Antibody variants against mouse RNA-binding protein 12B-A (Rbm12b1)

Target sequence: FYVHLKNLSLNTNKRDLRNLFRDTDLTNDQIKFVYKDERRTRYAFVMFKNQKDYNTALGLHKTVLQYRPVLIDPVSR

Starting antibody Fv, numbered sequentially along each chain: VH: QVQLVQSGAEVKKPGASVKVSCKGSGYTFVDYYMHWVRQAPGQRLEWIGDINPKSGFTRYNQKFKGRVTLTVDISASTAYMELSSLRSEDTAVYYCARDEGYYDAFDIWGQGTLVTVSS VL: DVVMTQSPLSLPVTPGEPASISCRSSQSLVWSDDNTYLNWYLQKPGQSPQLLIYGVSNRFSGVPDRFSGSGSGTDFTLKISRVEAEDVGVYYCMQKTRYPYTFGQGTKVEIK

A model of the two together, with the target as the first chain:
Amino acid sequence: FYVHLKNLSLNTNKRDLRNLFRDTDLTNDQIKFVYKDERRTRYAFVMFKNQKDYNTALGLHKTVLQYRPVLIDPVSR
Amino acid sequence: QVQLVQSGAEVKKPGASVKVSCKGSGYTFVDYYMHWVRQAPGQRLEWIGDINPKSGFTRYNQKFKGRVTLTVDISASTAYMELSSLRSEDTAVYYCARDEGYYDAFDIWGQGTLVTVSS
Amino acid sequence: DVVMTQSPLSLPVTPGEPASISCRSSQSLVWSDDNTYLNWYLQKPGQSPQLLIYGVSNRFSGVPDRFSGSGSGTDFTLKISRVEAEDVGVYYCMQKTRYPYTFGQGTKVEIK
Repeated sequence: FYVHLKNLSLNTNKRDLRNLFRDTDLTNDQIKFVYKDERRTRYAFVMFKNQKDYNTALGLHKTVLQYRPVLIDPVSR
Repeated sequence: QVQLVQSGAEVKKPGASVKVSCKGSGYTFVDYYMHWVRQAPGQRLEWIGDINPKSGFTRYNQKFKGRVTLTVDISASTAYMELSSLRSEDTAVYYCARDEGYYDAFDIWGQGTLVTVSS
Repeated sequence: DVVMTQSPLSLPVTPGEPASISCRSSQSLVWSDDNTYLNWYLQKPGQSPQLLIYGVSNRFSGVPDRFSGSGSGTDFTLKISRVEAEDVGVYYCMQKTRYPYTFGQGTKVEIK
């Protein structure tokens, strides 16, 4: 169960994302920030181990984090 | 309102250096990469390089290798481009541009700084 | 370096008529993430460039819907469905797929 996070602050870290998803069972190894040309992008992938946590995460779509609404989309792969 | 304000025009002799400043306001300075682009008279836009303002990590177009240095002063929300060993072909308008990583595009540009290199 | 080639380089238009600008890249602009980092900028007389189109076809905020972008791979087009007087200036395509980032030569759009 993967979600695609978009529009992240370049300064968002894994601790910030664990706090955003605090109602889920999320650990750092489930979070992967996306890089292009060795530079951090505003994208990340997060894997959830079950449907309940995945649905909880999707419900946080457009929650503001560090002055930016985080976009949270399902991933088909 | 988000804006980038650059330092004023410069006249330099060949072999000199120039340092152009770019002050960002109305946004979180360290949350956006800053790029530098120039435009010689009648020529296309040319990418010079970029800087991560939080880490200071830079990239340069190899065309300018060894002559350009990009820096920032986070406390002043200001980026700098220094170009050394100036030649007449360096005469151009120099722009700073904010990179909005969500779009992967330059969404805000400075007003430009004319640098004239003449003997 | 990726070479960006625009045509035409000069485009005189009658107000209210369509305009079309071609941009071709020397390499595919599709990155390994399946995204295409091709942008369009307008530089009005005496002004800095301004963003029109990002990611081939997405209009930037505040850009009128008479502007549209299309294309794929190496071949891209910017269209203006009905040219207005404020549309005069030089249009640049720009690739941000491969370091170093590069621009086309520009297409000067002007009123006949």

All structures and binding changes here come from a model's predictions for each variant, not from measurement.

1. Q: What does heavy K54S, in CDR-H2, do?

A: The swap is predicted to be slightly advantageous, and this mutant becomes the running best. Heavy Lys54 both rests against target Asn11 and hydrogen-bonds to it, while serine keeps only the hydrogen bond. A short polar side chain seems sufficient beside this target loop.

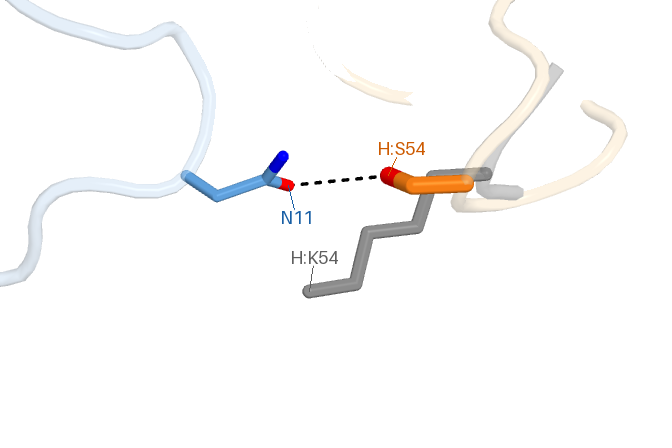
Heavy K54S beside target Asn11, with the old side chain gray, the new one orange and the target blue. These views use one predicted model apiece and draw its polar contacts as dashes; the description keeps to bonds found in a majority of the models.

2. Q: How do heavy D50Q and S54N, both in CDR-H2, fare together?

A: They score far below the running best and are dropped. Heavy Asp50 forms a salt bridge with target Arg39, and heavy Ser54 hydrogen-bonds to target Asn11, but the model cannot place the mutant reliably. Losing the negative charge is a plausible cause, although the two swaps are not separated.

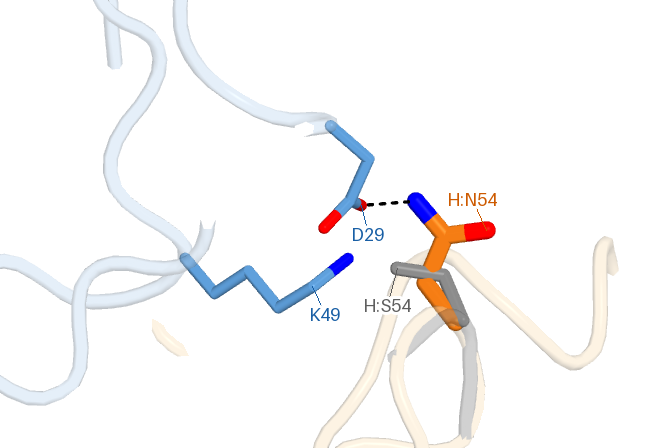
Heavy S54N with target Asp29 and Lys49, the old binder overlaid on the new pose.

3. Q: What about heavy D50Q with its CDR-H2 neighbour I51R?

A: This pair is predicted to be very damaging and is not kept. Heavy Ile51 only grazes target Arg39, the partner of heavy Asp50, and the mutant's contacts are too uncertain to read. Both mutants containing D50Q fare badly, which suggests that the acid matters, though an added arginine could do its own harm.

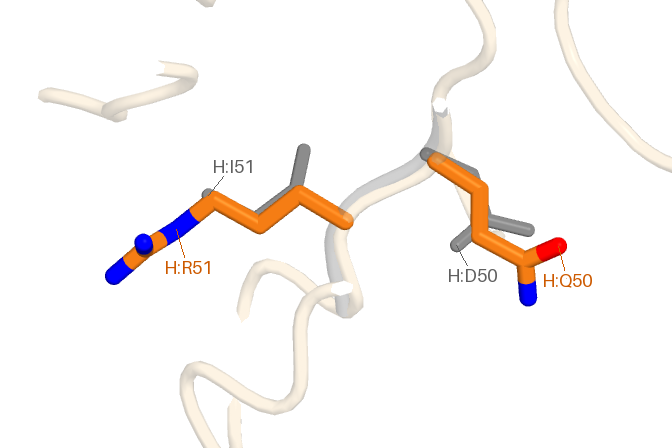
Heavy D50Q and I51R, the old binder overlaid on the new pose, with no target residue near enough to draw.

4. Q: What follows from heavy F57S in CDR-H2 plus heavy Y102W in CDR-H3?

A: The pair is predicted to be tolerated, scoring about level, so the running best stands. Heavy Ser57 hydrogen-bonds to target Arg39, which phenylalanine only brushes. Heavy Trp102 still lies against target Lys6, Asn7 and Leu71, but loses the packing and backbone hydrogen bond with target Tyr43. Light Tyr99 also gains contact with target Asp37, so gains and losses may cancel.

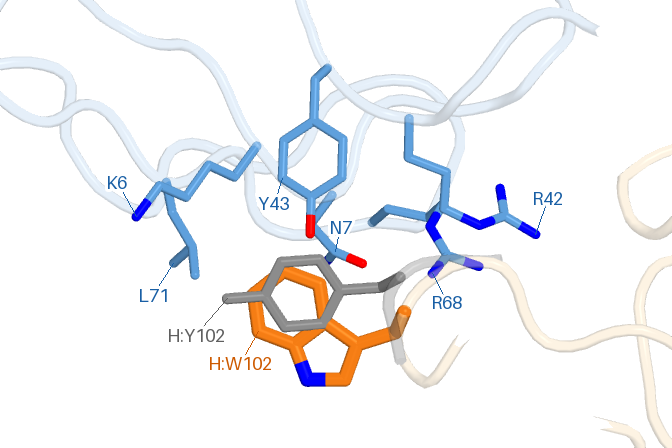
Heavy Y102W among target Lys6, Asn7, Arg42, Tyr43, Arg68 and Leu71.

5. Q: How does heavy D50E do alongside light K96G, in CDR-L3?

A: By the model, this mutant is more likely to bind, and both swaps carry forward. Heavy Glu50 keeps the salt bridge to target Arg39, and light Gly96 keeps the backbone hydrogen bond to target Lys36. Heavy Asp99 now also pairs with target Arg39, whose close approach to the like-charged heavy Arg59 disappears. Heavy Tyr102 gains contacts with target Asn7 and Arg42, while heavy Glu100 loses its bridge to target Arg68. A longer acid and one fewer lysine may suit this basic patch, but neither swap can be credited alone.

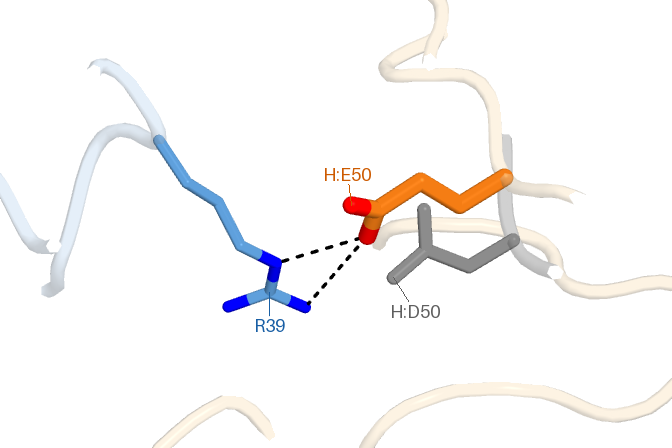
Heavy D50E beside target Arg39.

6. Q: What happens with heavy Y33I, in CDR-H1, and light G96K?

A: The mutant scores far below the running best and is set aside. Heavy Tyr33 lies against target Leu10 and Arg39 and hydrogen-bonds to the backbone of target Arg40. No dependable arrangement emerges after the swaps. Isoleucine lacks both the ring and the hydroxyl, which may explain the drop, but restoring light Lys96 could contribute.

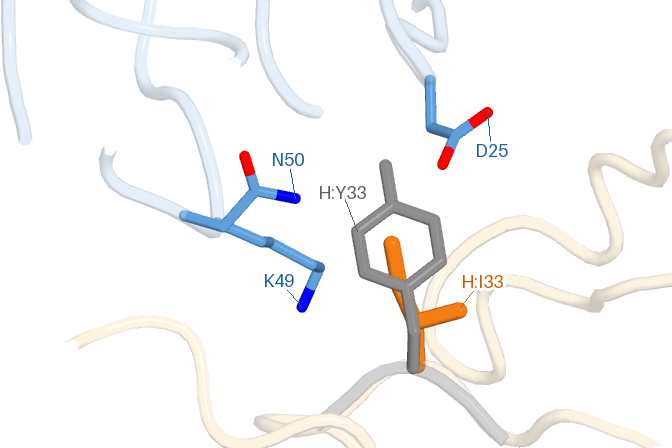
Heavy Y33I with target Asp25, Lys49 and Asn50, the old binder overlaid on the new pose.

7. Q: What is the effect of light T97W, in CDR-L3?

A: It is predicted to be strongly damaging, so threonine stays. Light Thr97 hardly meets target Lys36, whereas tryptophan makes a backbone hydrogen bond to it. Heavy Phe57 and Glu100 gain contacts too, but heavy Tyr102 loses its packing against target Arg42 and Tyr43, as does light Trp31 against target Asp37. The bulky ring may shift the fit across both chains.

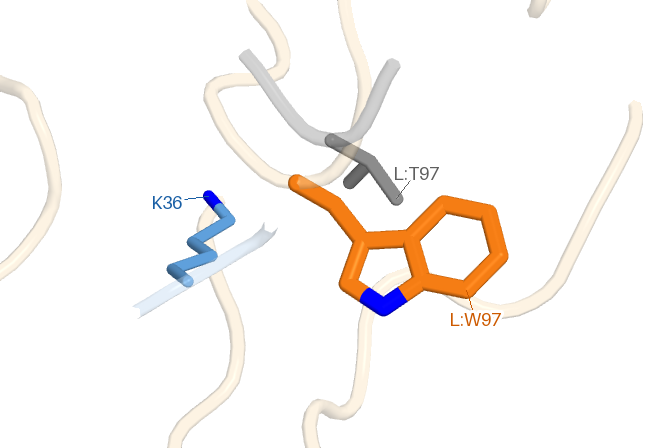
Light T97W beside target Lys36.

8. Q: How do heavy Y32E, in CDR-H1, and light G96K fare?

A: The model finds this mutant much less likely to bind, and neither swap is kept. Heavy Tyr32 hydrogen-bonds to target Arg68. Glutamate might seem a natural partner for arginine, yet the mutant has no trustworthy placement. With light Lys96 also present, the cause cannot be assigned to either swap.

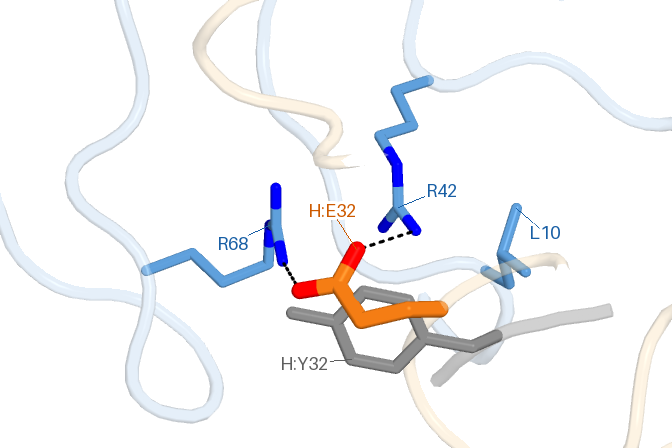
Heavy Y32E with target Leu10, Arg42 and Arg68.

9. Q: What about heavy E50R with light G96K?

A: Together they score far below the running best, which is unchanged. Heavy Glu50 pairs with target Arg39, and arginine would put a positive charge in its place. Repulsion is a reasonable inference that fits the earlier preference for an acid here, but the new pose is uncertain and the light swap again clouds the comparison.

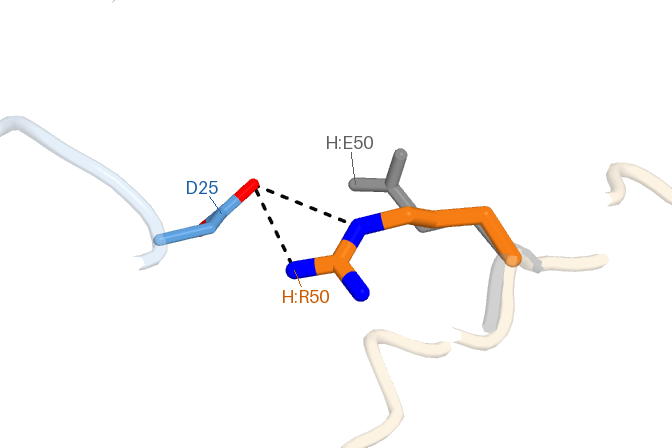
Heavy E50R with target Asp25, the old binder overlaid on the new pose.

10. Q: What does heavy V30S, in CDR-H1, do?

A: It scores above the running best and is carried forward. Heavy Val30 merely sits against target Asn11, while serine hydrogen-bonds to it. Heavy Phe57 also settles against target Arg39. A hydroxyl probably suits the polar asparagine better than valine's methyl groups do.

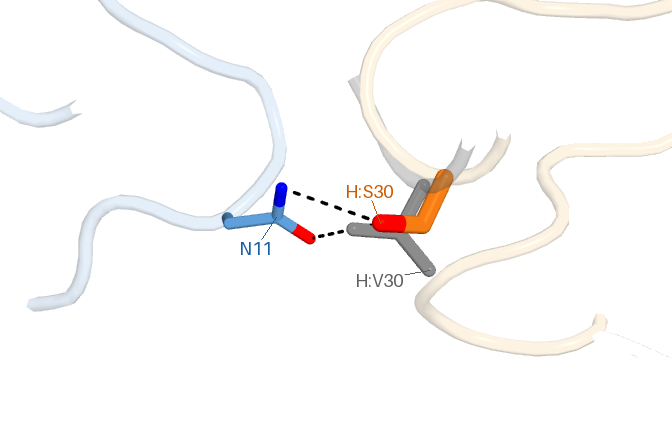
Heavy V30S beside target Asn11.

11. Q: How does heavy Y32D fare on its own?

A: The swap is predicted to be highly damaging, and tyrosine is retained. The hydrogen bond from heavy Tyr32 to target Arg68 gives way to a salt bridge from aspartate to target Arg42. Both acids tried here appear in poorly scoring mutants, so tyrosine's reach or ring may matter more than an extra charge pair.

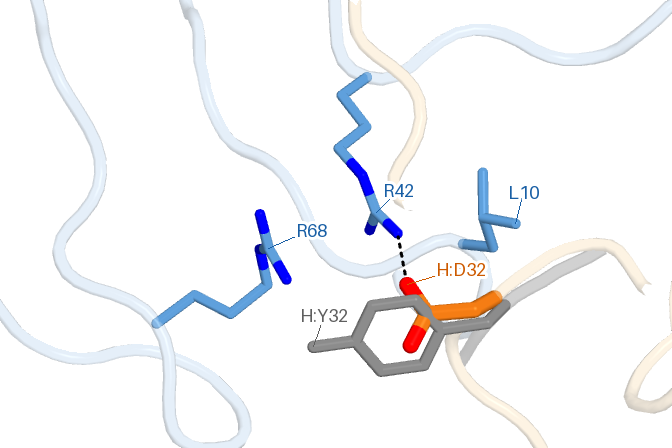
Heavy Y32D with target Leu10, Arg42 and Arg68.

12. Q: What is the effect of heavy F57R?

A: By the model, binding is about as likely as before, and the swap is not adopted. Heavy Phe57 now lies against target Glu38 and Arg39. Arginine concentrates on target Glu38, with packing, a salt bridge and a hydrogen bond to its backbone. Heavy Arg59 gains a bridge to target Asp37, while heavy Glu100 loses a backbone hydrogen bond to target Arg42. The new polar contacts may only offset what is lost.

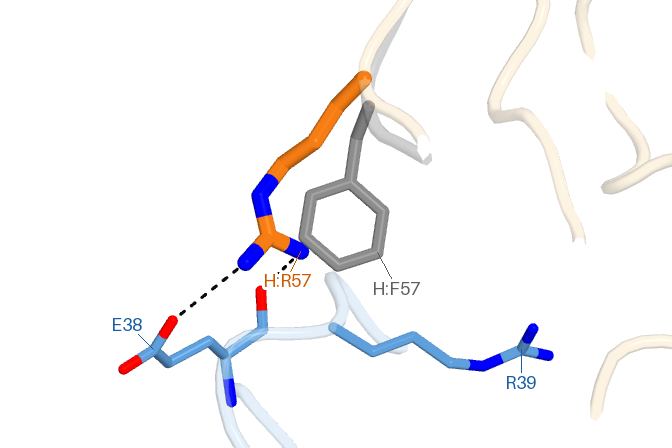
Heavy F57R beside target Glu38 and Arg39.

13. Q: What is the effect of heavy F57W?

A: This swap is predicted to be advantageous and joins the running best. Tryptophan covers target Glu38 and Arg39 as phenylalanine does, while heavy Arg59 gains packing against target Asp37 and salt bridges to target Asp37 and Glu38. The broader ring may seat this target loop better, although the level results with arginine and, in a pair, serine suggest that a ring is not essential.

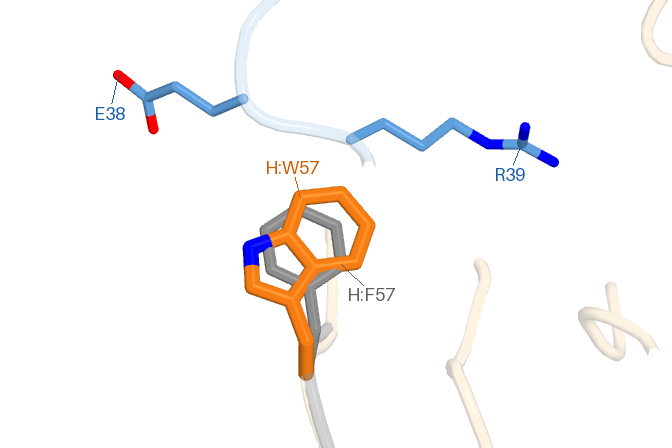
Heavy F57W beside target Glu38 and Arg39.

14. Q: What happens with light Y37W, in CDR-L1?

A: The mutant scores far below the running best and is discarded. Either ring rests against target Lys36, so the local contact does not explain the result. Farther away, heavy Ser54 loses a hydrogen bond to the backbone of target Leu10, and heavy Trp57 and Arg59 lose packing against target Glu38 and Asp37, respectively. The extra bulk may nudge the target away from CDR-H2.

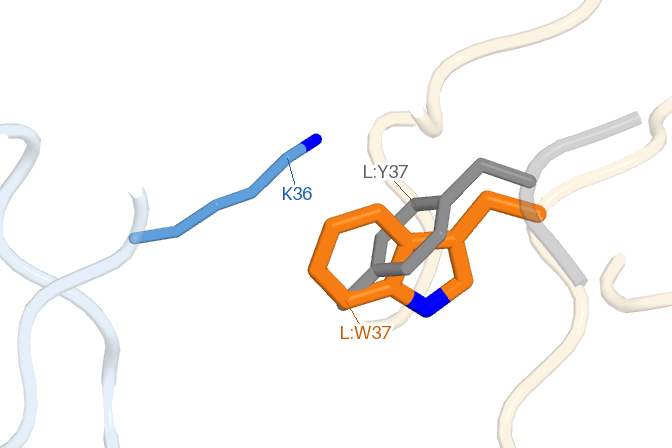
Light Y37W beside target Lys36.

15. Q: What does heavy R59D, in CDR-H2, do?

A: It makes binding less likely, by the model, so arginine stays. Heavy Arg59 bridges to target Asp37 and Glu38 and hydrogen-bonds to the former's backbone, whereas aspartate makes no lasting target contact. Among other shifts, light Tyr99 moves its packing from target Asp37 to Arg39. These two target acids appear to prefer a positive partner.

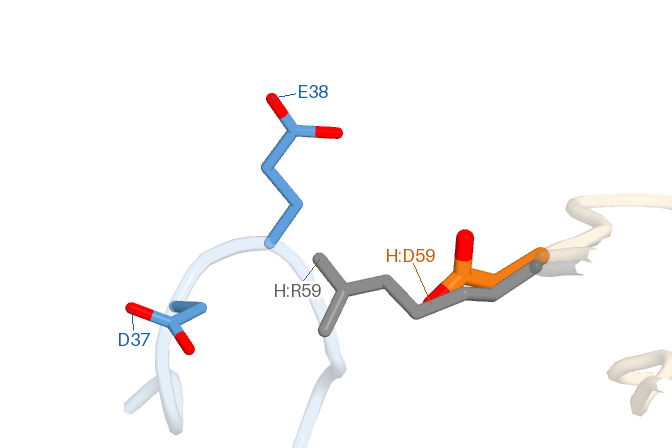
Heavy R59D with target Asp37 and Glu38.

The best design overall is mutant 13, which carries heavy V30S, D50E, K54S and F57W with light K96G. It scores far above the start, and its interface is predicted with confidence.

Its sequence: VH: QVQLVQSGAEVKKPGASVKVSCKGSGYTFSDYYMHWVRQAPGQRLEWIGEINPSSGWTRYNQKFKGRVTLTVDISASTAYMELSSLRSEDTAVYYCARDEGYYDAFDIWGQGTLVTVSS VL: DVVMTQSPLSLPVTPGEPASISCRSSQSLVWSDDNTYLNWYLQKPGQSPQLLIYGVSNRFSGVPDRFSGSGSGTDFTLKISRVEAEDVGVYYCMQGTRYPYTFGQGTKVEIK

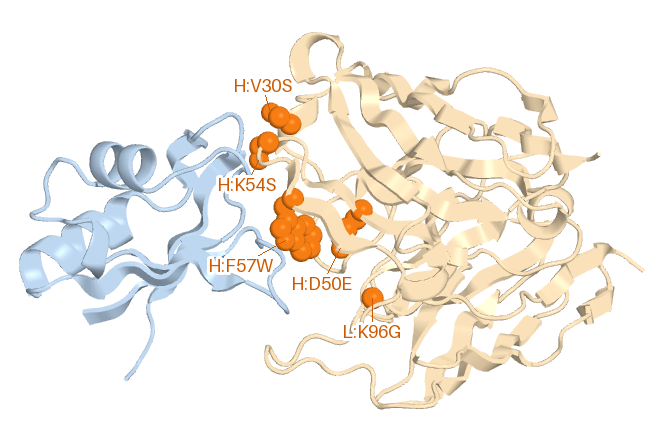
The whole final complex, with the target pale blue, the binder pale orange and side chains that differ from the start as orange spheres.

For this target, the predictions favor a binder that matches the mixed charges of the loop from Lys36 to Arg39. They favor an acid at heavy 50, which joins heavy Asp99 and Asp104 around target Arg39, and arginine at heavy 59, facing target Asp37 and Glu38. Tryptophan is the best side chain tried at heavy 57, lying over the same loop. Target Lys36 is held by heavy Asp104, the rings of light Trp31 and Tyr37, and the backbone of light 96, where glycine is favored in combination with heavy Glu50.

Elsewhere, the predictions favor small polar serines at heavy 30 and 54, beside target Asn11 and Leu10, and tyrosines at heavy 32 and 33, which reach target Arg68 and the Arg40 backbone. Heavy Tyr102 meets target Asn7, and heavy Asp31 bridges to target Arg42 and Arg68, though that aspartate is never varied.

The predictions argue against tryptophan at light 37 or 97 and aspartate at heavy 32 or 59. On the weaker evidence of paired swaps, they also argue against losing the acid at heavy 50 or the tyrosine at heavy 33. A new salt bridge or a larger ring is not enough by itself, and appears to help only where the rest of the modelled interface can accommodate it.